Mutations in a nanobody designed against a Rachicladosporium DUF952 protein

The target is a DUF952 domain-containing protein from Rachicladosporium: MATLRFWYKILDKAPPKPIPRTLPLSPLDAKDGFIHLSVASQIPITAGKFFSASSSLWVLQIQREKLVGRFDFPPPYGEVCPHLHDSEEGLGSNNVVDVIEMRRAATEEWKDVPAMAKLEN

Starting nanobody, numbered sequentially along the chain: EVQLQESGGGLVQAGGSLRLSCAASGRTSSIHVVGWFRQAPGKEREFVAEIGWSSGYIYYADSVKGRFTISRDNAKNTVYLQMNSLKPEDTAVYYCAAILYGSYEYKYWGQGTQVTVSS

In silico complex, binder last:
Amino acid sequence: MATLRFWYKILDKAPPKPIPRTLPLSPLDAKDGFIHLSVASQIPITAGKFFSASSSLWVLQIQREKLVGRFDFPPPYGEVCPHLHDSEEGLGSNNVVDVIEMRRAATEEWKDVPAMAKLEN
Amino acid sequence: EVQLQESGGGLVQAGGSLRLSCAASGRTSSIHVVGWFRQAPGKEREFVAEIGWSSGYIYYADSVKGRFTISRDNAKNTVYLQMNSLKPEDTAVYYCAAILYGSYEYKYWGQGTQVTVSS
């Protein structure tokens, strides 16, 4: 039984418009050899934790059932930070259903940006 | 590389307070996030709190919100965990750990400091 329809990916640079069939890997994903994803509730945390230097983010909304590859959920994050392995298609036009641009004022924490509360499960 | 050293552990009565310190040395400019974890006997290590090394990012586990405060002193390369309203359930070895830029993982760990909360 699937309780979540969407997983998400944070980008610190605007993706191409239109979204290509396969997006380029982030430097971290390329280094690690898999794609780092997050559930909706983890996105504010990940943004605050790893994207504190950014004033703009692009959050990809990804339809989970359209992803092709092997999923892994290693500790300490488990199910809230899925890892997608062995995916030649990766993220792209087949599975990205929205691109949510988020901006913050210098004094605002990412967790408090209103768009964060609107991310769907 | 990065070295982390915890201090400030000890024995304290329930309801009391204790402040832990995590002093970082080495390539401290490479640190991205510092966190506190704890491990009680027979239990898995659990997350307590974390703070951005150069940012305003702070995050707490639900079990410690409102009681624990994480902070840092950049001039001393030190992160603190102020623990108030301590309970016997907080008894554990407390570890600080660091994530460096270019990783999402806590790869550098201190030796740990014992906190014992008596009733």
């Amino acid at each position: 039984m699937a309780t979540l329809r969407f997983w998400y990916k944070i980008l610190d640079k605007a993706p191409p418009k239109p979204i290509p069939r396969t997006l380029p890997l982030s430097p971290l994903d390329a280094k690690d050899g898999f794609i780092h994803l997050s559930v909706a509730s983890q996105i504010p945390i990940t943004a605050g934790k790893f994207f504190s230097a950014s004033s703009s983010l692009w959050v990809l909304q990804i339809q989970r059932e359209k992803l092709v590859g092997r999923f892994d959920f290693p500790p300490p994050y488990g199910e809230v930070c899925p890892h997608l392995h062995d995916s030649e298609e990766g993220l792209g036009s087949n599975n990205v259903v929205d691109v949510i641009e988020m901006r913050r004022a210098a004094t605002e924490e990412w967790k408090d940006v209103p768009a964060m509360a609107k991310l769907e499960n | 590389e990065v070295q982390l050293q915890e201090s400030g552990g000890g024995l304290v009565q329930a309801g009391g307070s204790l402040r832990l310190s995590c002093a970082a040395s080495g390539r401290t400019s490479s640190i991205h996030v510092v966190g506190w974890f704890r491990q009680a006997p027979g239990k898995e290590r659990e997350f307590v709190a974390e703070i951005g090394w150069s940012s305003g990012y702070i995050y707490y586990a639900d079990s410690v919100k409102g009681r624990f405060t994480i902070s840092r002193d950049n001039a001393k390369n030190t992160v603190y965990l102020q623990m108030n309203s301590l309970k016997p359930e907080d008894t554990a070895v407390y570890y600080c750990a660091a994530i460096l830029y270019g990783s999402y993982e806590y790869k550098y760990w201190g030796q740990g400091t014992q906190v014992t909360v008596s009733s």

Binding was never measured, and every structure and outcome described here is a computed prediction.

1. G102P+S103T gives a large predicted loss against the starting design. In the nanobody's CDR3 loop, G102 makes a backbone hydrogen bond to target K31, while S103 grazes target L28 and F50. The mutant cannot be placed reliably on the target. Proline restricts the backbone and lacks an amide hydrogen, so it may distort the loop, although S103T could also contribute.

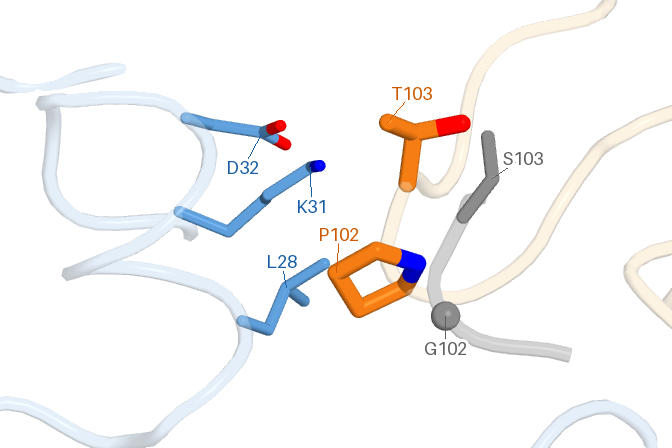
G102P+S103T near target L28, K31 and D32, with old side chains in gray, new ones in orange and target residues in blue. These views use one predicted model apiece and draw its polar contacts as dashes; the description keeps to bonds found in a majority of the models.

2. Y57P+S103D is predicted to be very harmful. Y57, in CDR2, lies against target helix residues G48 and K49, and the mutant has no dependable binding position. Losing that ring is a plausible cause, as is placing a charge at 103 beside the target's hydrophobic L28 and F50.

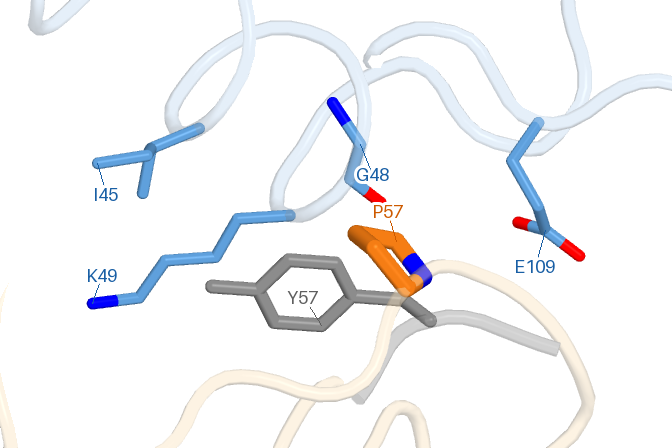
Y57P laid onto the earlier pose, with target I45, G48, K49 and E109.

3. Y104R brings a predicted gain and becomes the working design. The CDR3 tyrosine rests against target L28, H36 and F50, whereas arginine keeps only L28 and F50. Its flexible hydrocarbon stem may fit these hydrophobic residues while leaving the charged tip in water, but no new contact explains the gain.

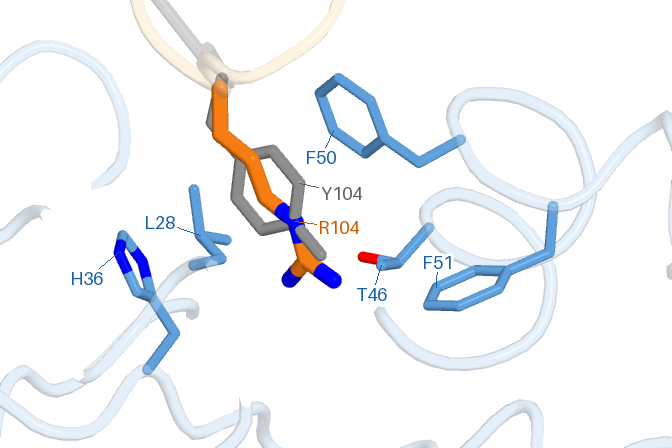
Y104R among target L28, H36, T46, F50 and F51.

4. Y57G makes the nanobody far less likely to bind, by the model. The side chain covering target G48 and K49 disappears, and no convincing complex remains. This single mutation isolates the importance of Y57. Because target G48 has no side chain, it probably leaves a flat patch of helix that suits an aromatic ring.

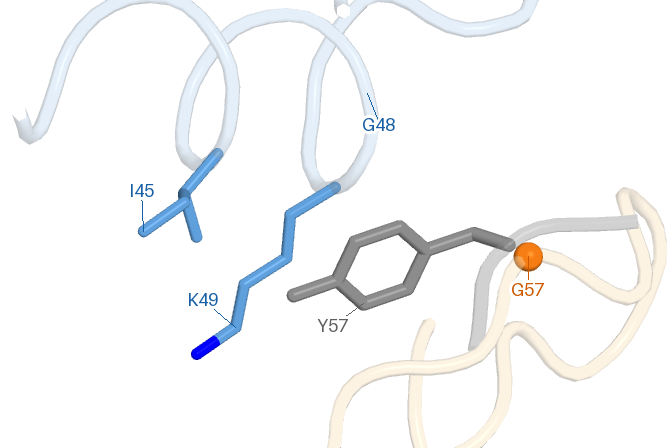
Y57G laid onto the earlier pose, beside target I45, G48 and K49.

5. H32N+Y106W is predicted to be helpful, and both mutations join Y104R in the working design. In CDR1, H32 presses against target F50, while N32 only brushes target K49 and F50. In CDR3, the light contacts of residue 106 shift from target K49 and Y77 to P76 and Y77. The larger indole ring may suit that target loop, but neither mutation can be credited alone.

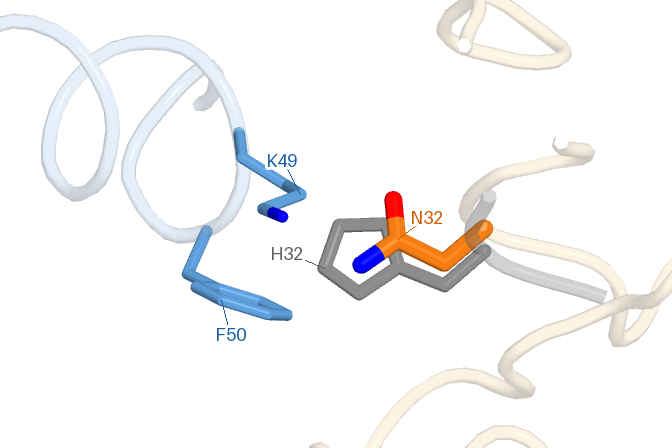
H32N beside target K49 and F50.

6. Y59W+R104Y produces a large predicted loss. Before mutation, CDR2 residue Y59 sits against target I45, and R104 against target L28 and F50; afterwards the nanobody's placement is uncertain. Restoring tyrosine at 104 undoes an earlier gain, and tryptophan may be too bulky at 59.

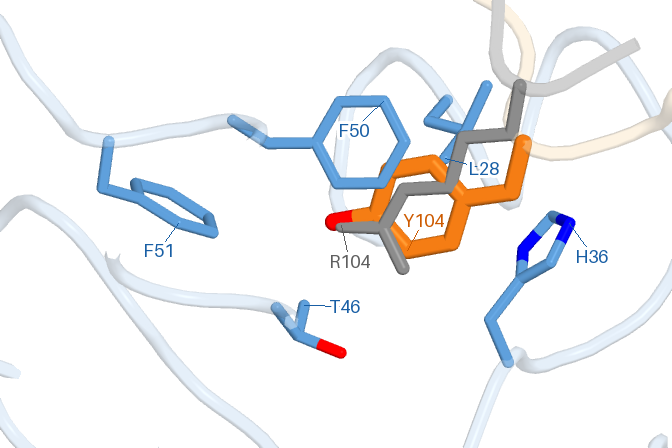
R104Y among target L28, H36, T46, F50 and F51.

7. N32S is predicted to be strongly harmful. Serine makes the same glancing contacts with target K49 and F50 as asparagine, and the nanobody's Y57 gains a contact with target K111. The contacts do not explain the loss, but another small polar residue evidently need not substitute for N32.

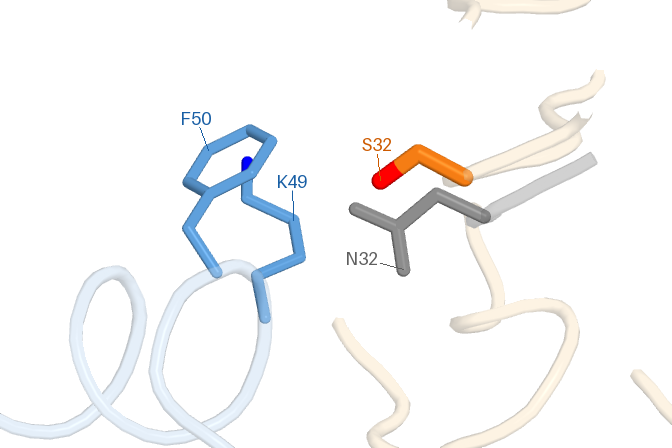
N32S beside target K49 and F50.

8. With N32E+G102E, binding is much less likely, by the model. E32 sits more closely against target F50 than N32, and the nanobody's W106 settles onto target P76. E102 only skims target L28 and K31, as glycine does in the current working design. Closer packing is therefore not enough, perhaps because the new carboxylates are costly to shield from water and neither forms a salt bridge to the target.

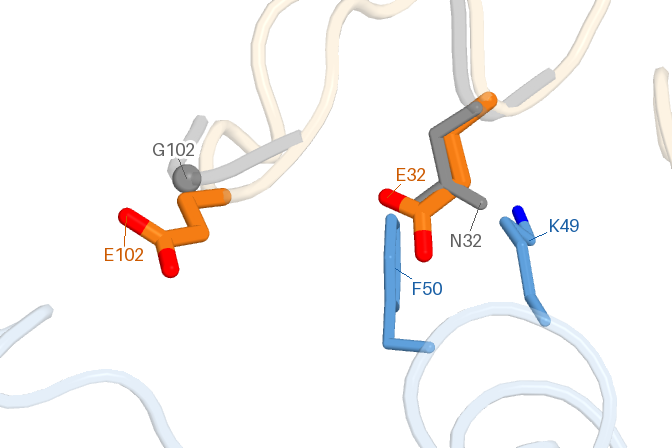
N32E+G102E, with target K49 and F50.

9. V33Q+E50L leads to a large predicted loss. V33 in CDR1 and E50 in CDR2 both lie against target K49, and E50 forms a salt bridge with it. The mutant finds no reliable position. Lysine has a hydrocarbon stem and a positive tip, and these mutations probably serve both poorly, making a nonpolar neighbour polar and removing the complementary charge.

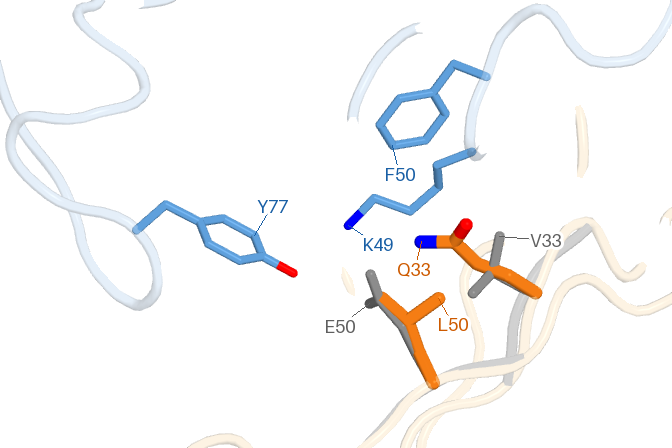
V33Q+E50L laid onto the earlier pose, with target K49, F50 and Y77.

10. Y57I+S103T is predicted to be very harmful. Y57 covers target G48 and K49, and S103 lightly meets target L28 and F50, but the mutant's contacts cannot be assigned with confidence. Branched isoleucine may be a poor replacement for a flat ring despite being hydrophobic, although its effect is not separated from that of threonine.

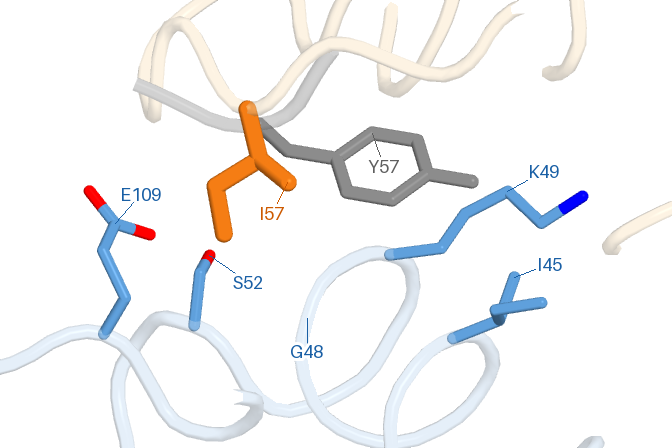
Y57I laid onto the earlier pose, with target I45, G48, K49, S52 and E109.

11. N32Y+I99T leaves the nanobody far less likely to bind, by the model. I99 in CDR3 leans on target F50, with N32 at the edge of target K49 and F50, and the mutant yields no trustworthy complex. Threonine offers the phenyl ring less hydrophobic surface, while tyrosine at 32 may crowd the same region.

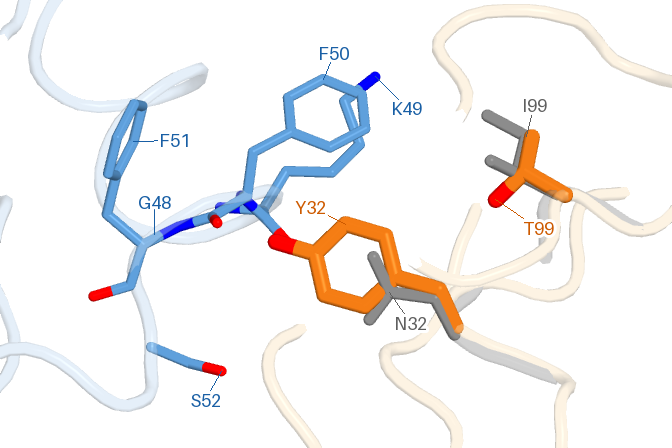
N32Y+I99T laid onto the earlier pose, with target G48, K49, F50, F51 and S52.

12. S54N+Y59N gives a predicted gain, and the working design takes up both CDR2 mutations. Residue 54 has no lasting target contact as either serine or asparagine. At 59, close contact with target I45 dwindles to a light touch, so a ring appears dispensable there. The contacts explain neither the gain nor which mutation supplies it.

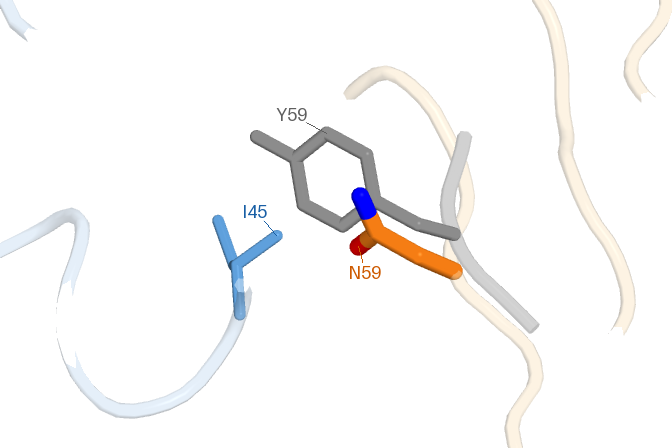
Y59N beside target I45.

13. E50I is predicted to be severely harmful. Isoleucine cannot reproduce the glutamate's salt bridge to target K49, and the nanobody no longer has a well-defined position. This single mutation agrees with the earlier pair containing E50L, suggesting that the lysine needs an opposite charge here and that hydrophobic contact cannot replace it.

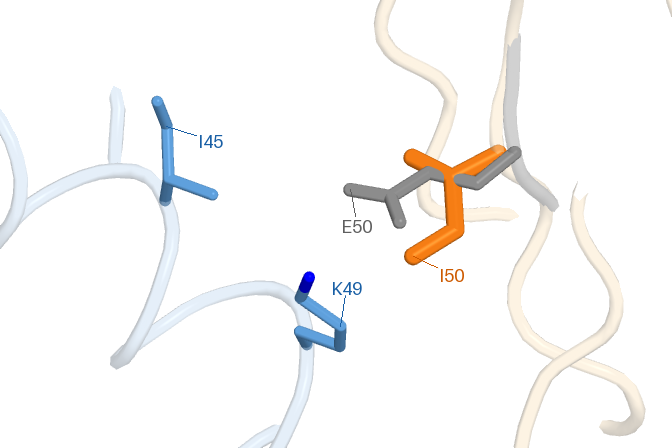
E50I laid onto the earlier pose, beside target I45 and K49.

14. G56D+G102D results in a predicted loss. In CDR2, G56 just reaches target E109, whereas D56 has no consistent contact. The backbone hydrogen bond from residue 102 to target K31, present in the working design, survives with aspartate. Repulsion between D56 and target E109 could be responsible, as could the loss of glycine's flexibility at either position.

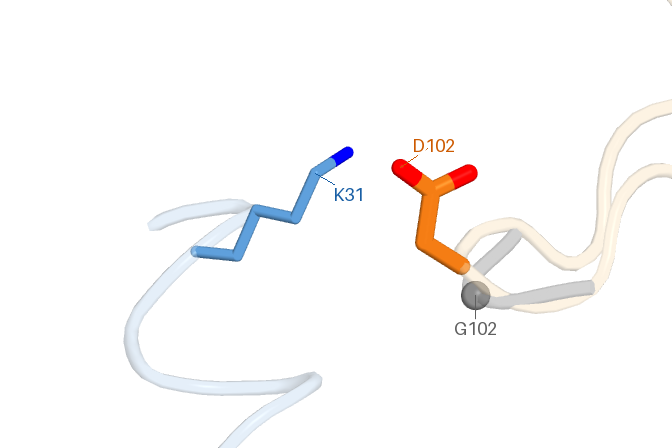
G102D beside target K31.

15. For G56D+Y57G, the predicted loss is large. The working design meets target E109 lightly through G56, and target G48 and K49 closely through Y57; the mutant has no credible placement. Y57G was already very damaging alone, so removal of the ring is probably sufficient to explain this result.

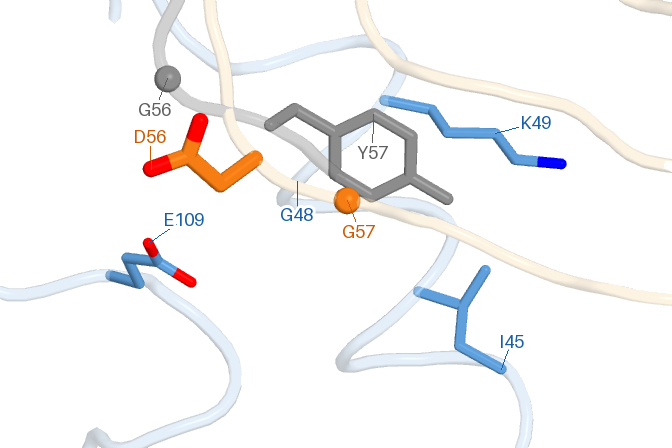
G56D+Y57G near target I45, G48, K49 and E109.

16. N59D+Y101P makes binding less likely, by the model. D59 loses the faint contact that asparagine makes with target I45, while CDR3 residue 101 has no persistent target contact before or after. A charge may be unwelcome near the hydrophobic isoleucine, or proline may act indirectly by reshaping CDR3.

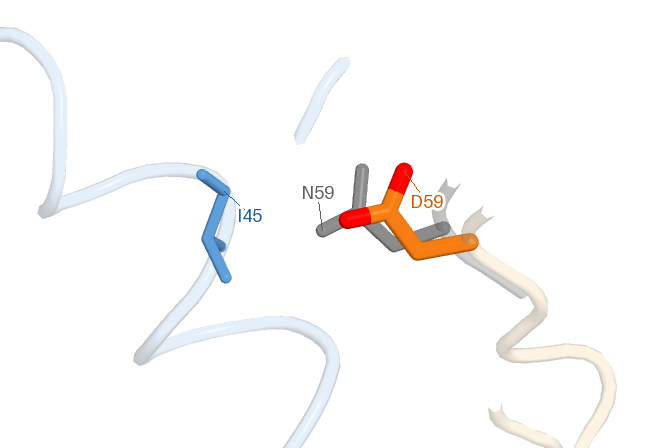
N59D beside target I45.

17. G56D+N59D is predicted to be harmful. Where glycine made a slight contact, D56 now places a negative charge near target E109, and D59 again loses touch with target I45. Repulsion is a reasonable inference, consistent with the loss in every mutant carrying G56D, although that mutation never appears alone.

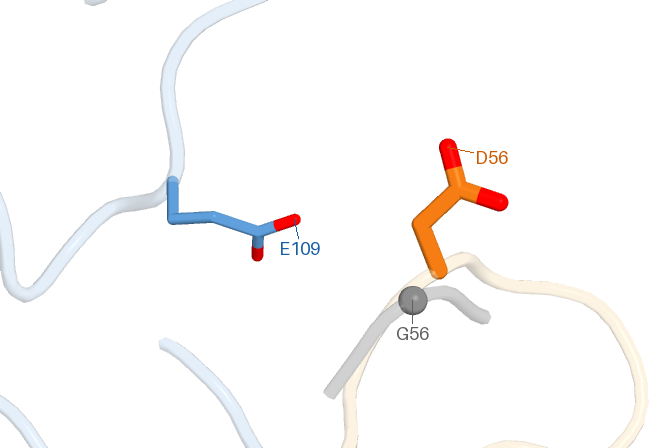
G56D beside target E109.

18. Y57S+G102Y incurs a large predicted loss. Y57 supplies the contact with target G48 and K49, and G102 the backbone hydrogen bond to target K31, but the mutant's arrangement is unresolved. Serine retains a hydroxyl without the ring, again pointing to the ring's importance, though added bulk at 102 may also interfere.

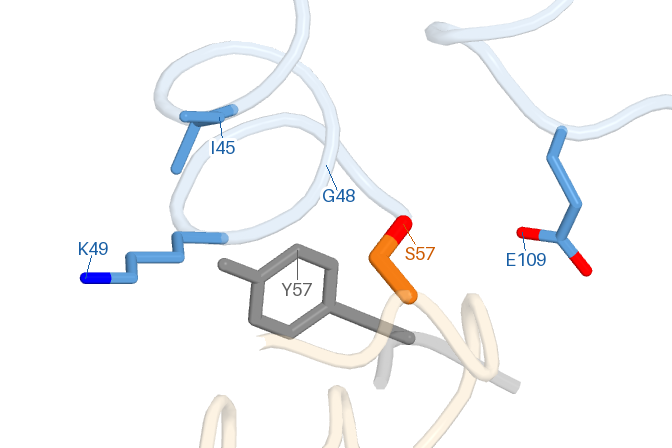
Y57S near target I45, G48, K49 and E109.

19. V33D+R104F is predicted to be highly harmful. V33 adjoins target K49, and R104 rests on target L28 and F50; the mutant cannot be positioned with confidence. Aspartate might seem a good partner for lysine, but E50 already provides that charge, and position 33 may need to stay nonpolar. Phenylalanine also restores a ring at 104, where arginine outperformed tyrosine.

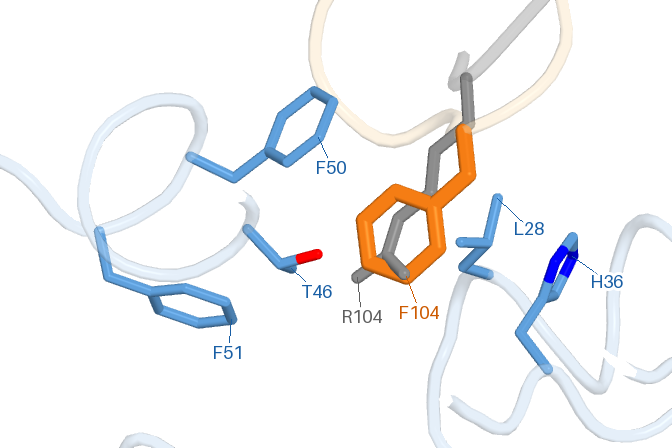
R104F among target L28, H36, T46, F50 and F51.

The best design overall carries H32N+S54N+Y59N+Y104R+Y106W. By the model, it is far more likely to bind than the starting nanobody, although its interface is predicted with only moderate confidence.

Final sequence: EVQLQESGGGLVQAGGSLRLSCAASGRTSSINVVGWFRQAPGKEREFVAEIGWNSGYINYADSVKGRFTISRDNAKNTVYLQMNSLKPEDTAVYYCAAILYGSREWKYWGQGTQVTVSS

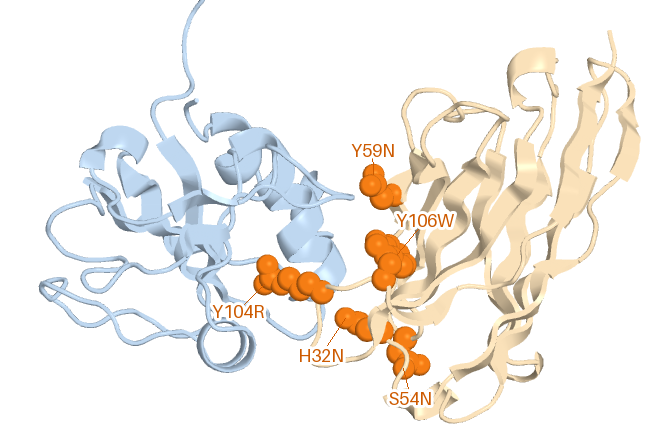
The final complex, with the target in pale blue, the nanobody in pale orange and side chains that differ from the start as orange spheres.

The predictions favor a binder organized around target G48, K49 and F50. Single mutations support an acidic side chain at binder position 50, paired with target K49, and a tyrosine at 57, lying over target G48 and K49. The binder's nonpolar V33 and I99 meet target K49 and F50 respectively, though each was changed only alongside another residue. In CDR3, the favored arrangement has G102 hydrogen bonding through its backbone to target K31, and R104 against target L28 and F50. In the final complex, the binder's W106 also rests on target P76 and hydrogen bonds to target Y77. Asparagine is preferred to serine at binder position 32 and is accommodated at 54 and 59, despite making little or no contact.

The predictions most clearly disfavor removing the binder's Y57 ring or E50 charge. Less certainly, because the evidence comes from paired mutations, they argue against acidic residues at 56 and 59, polar residues at 33 and 99, replacements for G102 or S103, and new prolines in the binding loops.